Scientist: How does a nanobody grip a site that combines an aromatic-rich strand, an exposed methionine and an acidic tail? That is the problem on this sequence from Pontibacter excinuclease ABC subunit C.

The target: MQVHEPHYFVYIFGDQPREDVEIGIAGNLQHLAHTKEAPAPHKAPPAKLVYYEHYKVEDEALNRERQLRDGTRDATYQLIESMNPNWLDLSDTLED

The starting nanobody: EVQLVESGGGLVQPGGSLTLSCAASGSISSFFTMAWYRQAPGKKRELVAGILLNGNTNYMDSVKGRFTISRDNAKNSVYLQMNSLRAEDTAVYYCAAGYGVGENFDYWGQGTLVTVSS

Structure prediction before any mutation:
Amino acid sequence: MQVHEPHYFVYIFGDQPREDVEIGIAGNLQHLAHTKEAPAPHKAPPAKLVYYEHYKVEDEALNRERQLRDGTRDATYQLIESMNPNWLDLSDTLED
Amino acid sequence: EVQLVESGGGLVQPGGSLTLSCAASGSISSFFTMAWYRQAPGKKRELVAGILLNGNTNYMDSVKGRFTISRDNAKNSVYLQMNSLRAEDTAVYYCAAGYGVGENFDYWGQGTLVTVSS
């Protein structure tokens, strides 16, 4: 029997600083970042991974995702900028 | 399981300097964020400094220009250089490491006491 260590990431995708963001939850950020390469001719969804948190327990990640979704735009921007002030694309650092 | 062990705390006079070290029992290259926190008695734990895997750093306002965080992935260690120490810097300092960018850290050290007193 294989012991599986669960990983849950609460993520924020963005584009330009302090513009629209997408908040969600995923088990594999590297895979998710690749799927966001799909072209969108207008009003493209945010494609840069600008922030993420790791959880070992799904319920904690779900609660955090809800908290972020319920928060203000300013609170979300301050959170991103506390650790990633230049809104850099972090997907390149997901390699082991 | 990774263990983080802080060292370098002690008693120092105001204006003095200390270097805190945090040694990990395993590779730190998988941790995107490492940070130092501190907690004085009766106060909330507060973020002092953070360093990302890409080298970006951040500091709380009261320590900017006095404290420097660094990480050495080859030695599996994180450092906090503390200069121009003040009485308000007295606290237990904790090393933290997380797989993500945010402040939900996956591992914490036991802490090392820094006392700034004449």

Colleague: At the start, the binder's CDR3 lies along the strand, with Val101 and Gly102 pairing backbone to backbone with target Tyr52, while CDR2 sits near the tail. Numbering is sequential along each chain, not an antibody scheme. Every structure and change in binding here is computed, and none is checked by experiment.

Scientist: Rate L53I, in CDR2: helps, hurts, or neutral?

Colleague: Neutral, by prediction. Leu53 only grazes target Thr93. Isoleucine rests against it, and binder Phe32 gains contact with target Leu94, but to no evident benefit. The start remains our reference, the best design so far.

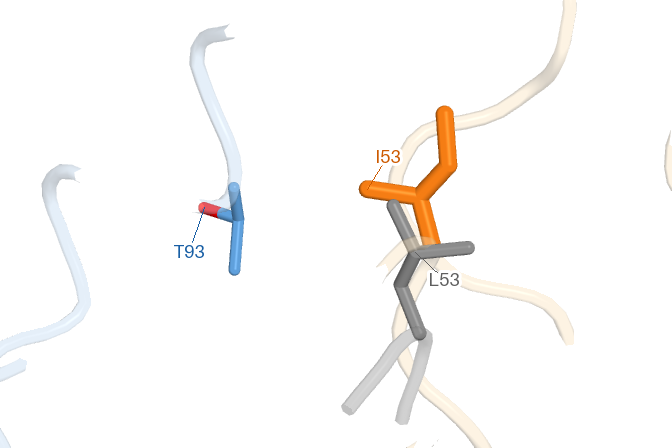
L53I beside target Thr93, with the old side chain gray, the new one orange and the target blue. In every panel, a dashed line is a polar contact in that particular model; some don't hold up in repeat predictions, and the text doesn't count them.

Scientist: Does L53R help or hurt?

Colleague: It is predicted to help. Arginine lies against target Thr93 and hydrogen-bonds to the backbone of Thr93 and Glu95, which leucine's side chain cannot do. Nearby packing rearranges, with binder Leu47 meeting target Met83 and binder Leu52 meeting Thr93. A long, positive hydrogen-bond donor plausibly suits the acidic tail. This becomes the reference.

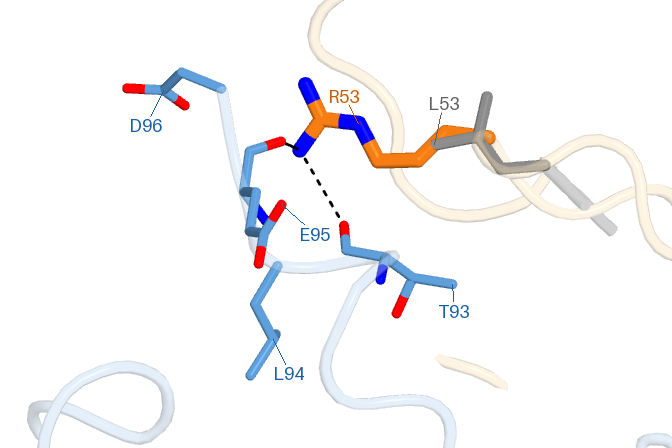
L53R with target Thr93, Leu94, Glu95 and Asp96.

Scientist: Would G102P hurt how this binder sticks to the target?

Colleague: Yes, it's predicted to hurt badly. Gly102 sits lightly by target Tyr51, Tyr52 and Met83, and with proline no reliable bound arrangement emerges. Proline restricts the backbone and lacks an amide hydrogen, so it probably disrupts the strand pairing.

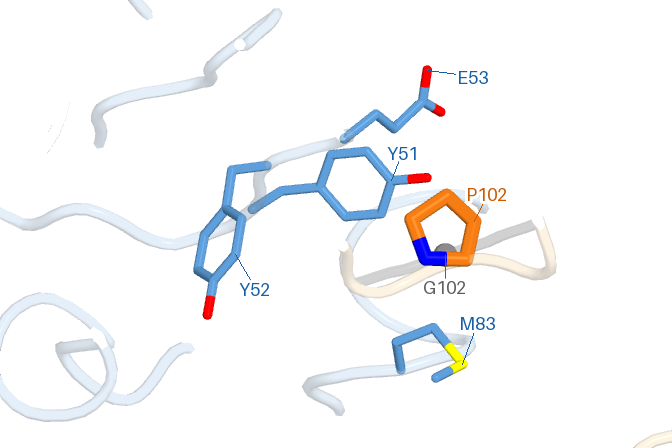
G102P with target Tyr51, Tyr52, Glu53 and Met83.

Scientist: Say whether F32L, in CDR1, raises binding.

Colleague: It doesn't; predicted binding falls. Phe32 touches target Phe9, Tyr52 and Leu94. Leucine keeps Tyr52 but trades the others for Thr93, and binder Asn54 loses its packing against target Asp92. Either change could contribute.

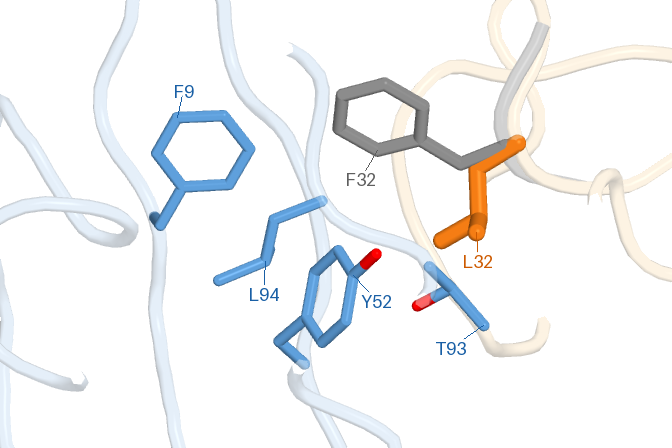
F32L with target Phe9, Tyr52, Thr93 and Leu94.

Scientist: If N54K were made, would you call the result a stronger or weaker binder?

Colleague: Weaker, as modelled. Both side chains lie against target Asp92 and Thr93, but only asparagine hydrogen-bonds to Asp92. Lysine looks attractive beside an acid, yet its charge apparently cannot replace that short, well-placed bond.

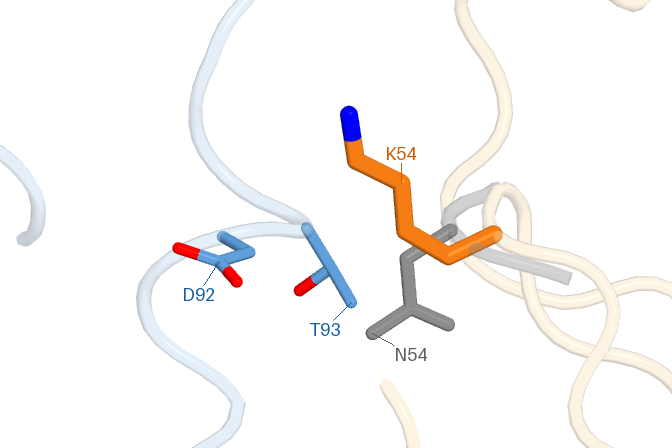
N54K with target Asp92 and Thr93.

Scientist: Explain whether the N58K variant gains or loses affinity compared with the reference.

Colleague: It gains predicted affinity. This CDR2 position keeps its hydrogen bond to the backbone of target Ser82 and its contact with Met83, and lysine's longer chain also settles against Ser82, which may explain the gain. CDR3 contacts shift too, with Val101 exchanging target Met83 for Tyr51. The reference is now L53R+N58K.

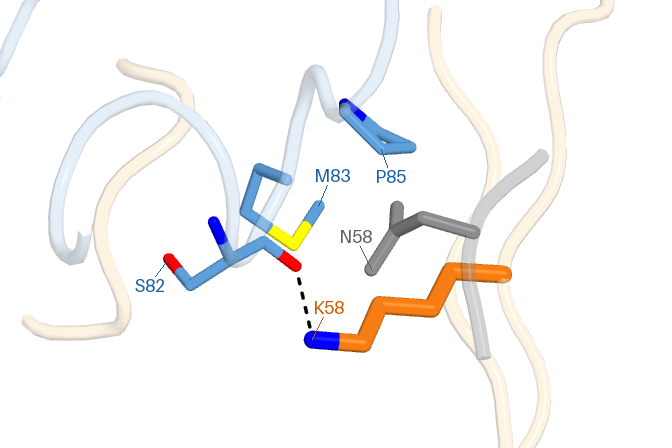
N58K with target Ser82, Met83 and Pro85.

Scientist: Rate R53Y: helps, hurts, or neutral?

Colleague: It hurts, in the prediction. Tyrosine still meets target Thr93 but gives up arginine's bond to the Glu95 backbone. The binder shifts, gaining some CDR3 contacts while losing others near the tail, including the bond from its Asn54 to target Asp92. A ring seems a poor substitute for a flexible cation here.

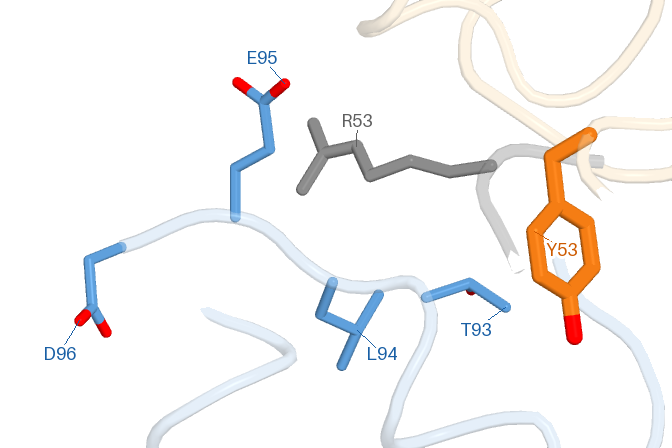
R53Y with target Thr93, Leu94, Glu95 and Asp96.

Scientist: Does V101G help or hurt?

Colleague: It is expected to hurt greatly. Val101 nestles against target Tyr51, Tyr52 and Leu90 while its backbone pairs with Tyr52. The glycine variant cannot be placed on the target with confidence. It likely loses a hydrophobic anchor and loosens the loop as well.

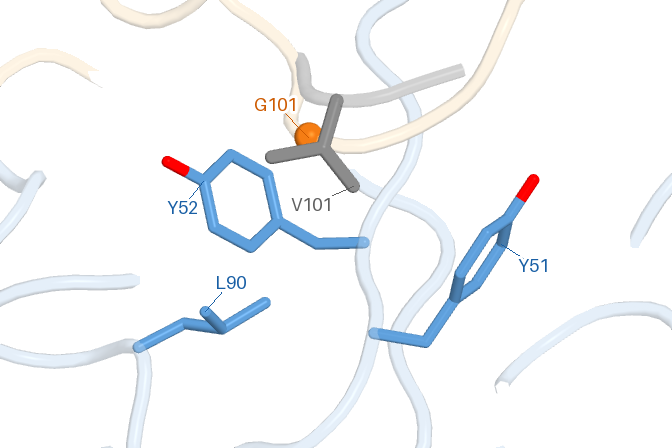
V101G with target Tyr51, Tyr52 and Leu90.

Scientist: Would G102F hurt the binder's hold?

Colleague: Yes, the predicted loss is large. Glycine only brushes the target strand. Phenylalanine reaches target Met83, but binder Lys58 loses its packing against Ser82 and Met83, and binder Val101 loses target Tyr51. Despite some new CDR3 contacts, the ring appears to crowd out more useful ones.

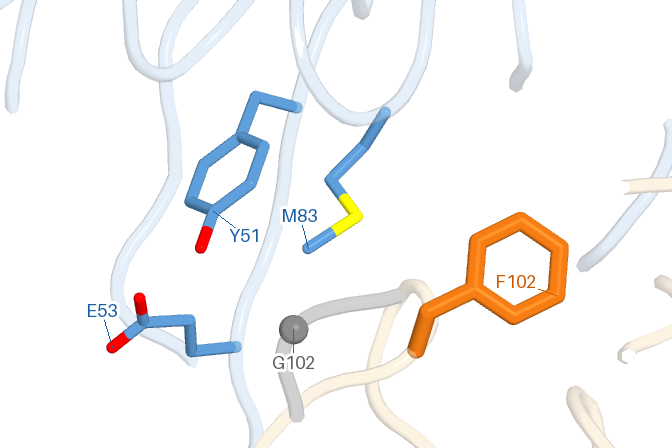
G102F with target Tyr51, Glu53 and Met83.

Scientist: Say whether F32A raises binding.

Colleague: It does, as computed. Alanine keeps target Tyr52 and lets go of Phe9 and Leu94. Binder Ser30 now touches target Glu95, while binder Arg53 loses its bond to that residue's backbone. These contacts don't clearly explain the gain, though a small residue may let the loops settle differently. The reference becomes F32A+L53R+N58K.

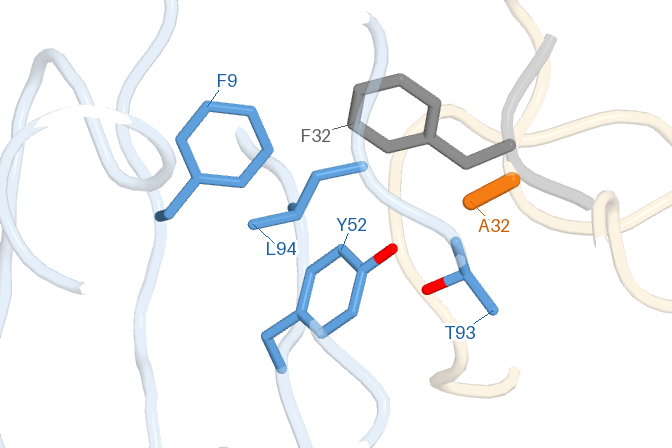
F32A with target Phe9, Tyr52, Thr93 and Leu94.

Scientist: With R53K, would you call the binder stronger or weaker?

Colleague: Neither; the prediction is comparable to before. In this reference, Arg53 touches target Thr93 and Glu95 and bonds to the Leu94 backbone. Lysine touches Thr93 and bonds to its backbone instead. Either flexible cation seems able to find a carbonyl in the tail. Arginine stays.

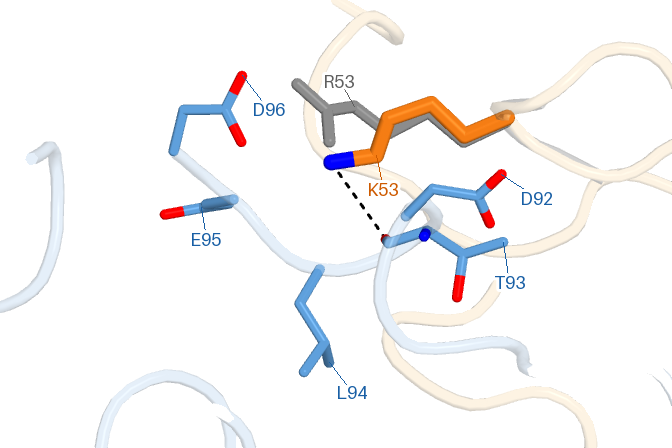
R53K with target Asp92, Thr93, Leu94, Glu95 and Asp96.

Scientist: Explain whether A32L gains or loses affinity against the reference.

Colleague: It loses a great deal of predicted affinity. Leucine adds target Thr93 to alanine's contact with Tyr52, but binder Ser30, Leu52 and Arg53 each lose an interaction with the tail. Since leucine also trails the larger phenylalanine, size alone is no explanation. Its branched shape may interfere around Thr93.

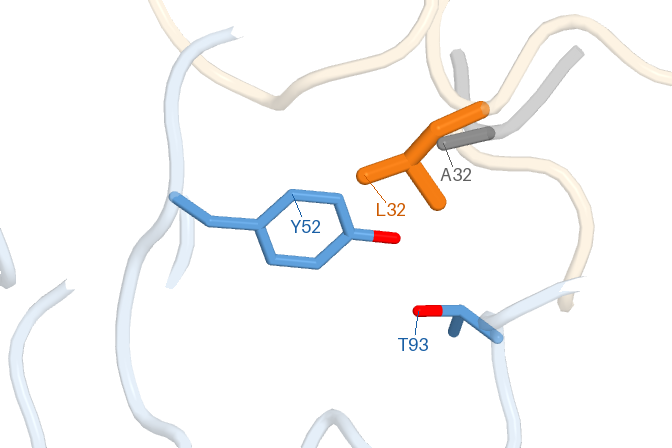
A32L with target Tyr52 and Thr93.

Scientist: Rate the replacement Y107R: helps, hurts, or neutral?

Colleague: Neutral, as modelled. Tyr107, in CDR3, scarcely reaches target Glu5 and Lys56. Arginine puts a positive charge near Lys56 without evident cost, perhaps because side chains at the rim have room to move. The reference is unchanged.

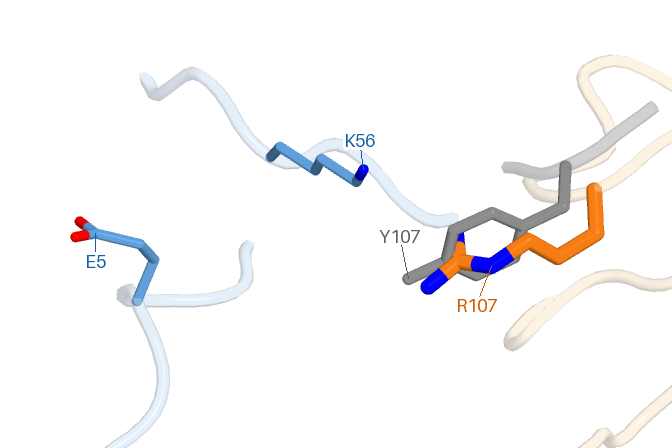
Y107R with target Glu5 and Lys56.

Scientist: Does V101I help or hurt?

Colleague: Neither, by prediction. Isoleucine preserves valine's contacts with target Tyr51, Tyr52 and Leu90, along with the backbone pairing. The patch seems to accept the extra carbon without rewarding it, so valine stays.

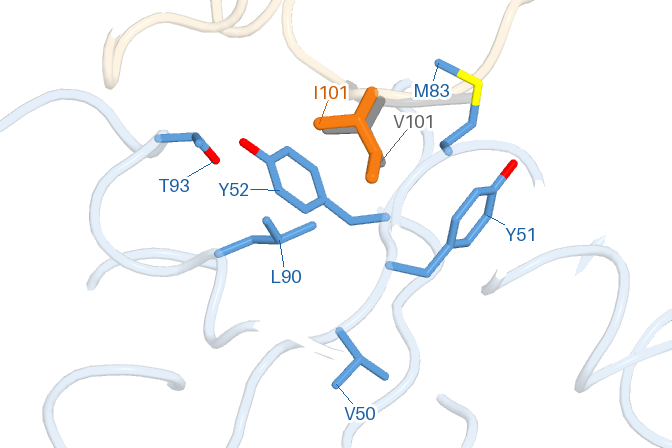
V101I with target Val50, Tyr51, Tyr52, Met83, Leu90 and Thr93.

Scientist: Would G100I hurt how the binder sticks?

Colleague: Yes, it's predicted to hurt severely. Gly100 makes only glancing contact with target Tyr52, Glu53 and His54, yet the isoleucine variant yields no trustworthy complex. The loop may need glycine's small size or backbone freedom to lie along the strand.

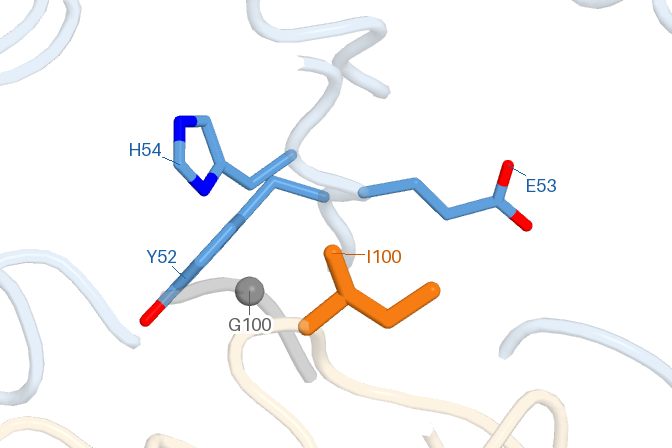
G100I with target Tyr52, Glu53 and His54.

Scientist: Say whether E103D raises binding.

Colleague: It doesn't; predicted binding is flat at this step. Neither acid makes lasting contact with the target from this CDR3 position, so shortening the side chain presumably changes little. Glu103 stays.

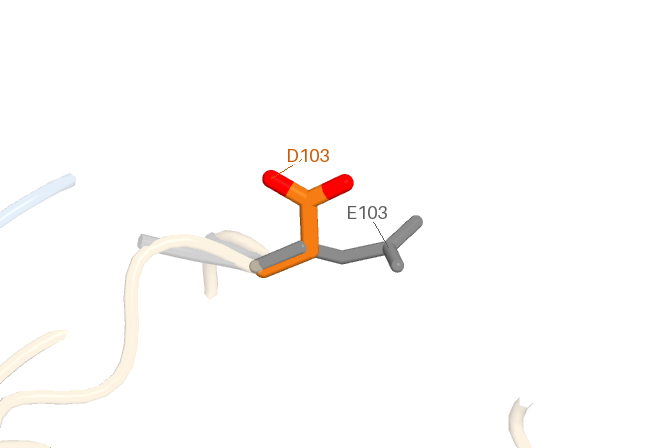
E103D, with no target residue near enough to draw.

Scientist: Which variant ranks best across the steps?

Colleague: F32A+L53R+N58K, which is predicted to bind far better than the start and has a confidently modelled interface.

Its sequence: EVQLVESGGGLVQPGGSLTLSCAASGSISSFATMAWYRQAPGKKRELVAGILRNGNTKYMDSVKGRFTISRDNAKNSVYLQMNSLRAEDTAVYYCAAGYGVGENFDYWGQGTLVTVSS

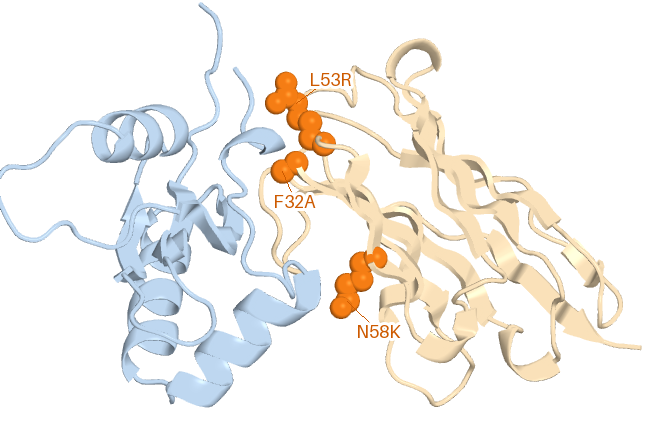
The whole final complex, with the target pale blue, the binder pale orange and the side chains that differ from the start as orange spheres.

Scientist: So what does this target want from a binder?

Colleague: The predictions favor a CDR3 that pairs closely with the strand at target Tyr52. That means valine or isoleucine at binder position 101, flanked by Gly100 and Gly102. Binder Tyr99, Asn104 and Asp106 extend the interface around target His54, though no replacement tests them.

In CDR2, they favor arginine or lysine at 53 to bond with the tail's backbone, asparagine at 54 for target Asp92, and lysine at 58 against target Ser82 and Met83. At binder position 32, alanine ranks above phenylalanine, and phenylalanine above leucine. Positions 103 and 107 seem indifferent to the replacements tried.

They disfavor bulk at either CDR3 glycine flanking 101, proline at 102, glycine at 101, tyrosine at 53 and lysine at 54. Judge any new contact by what it costs the neighbors, and don't assume that a residue with little contact is free to change.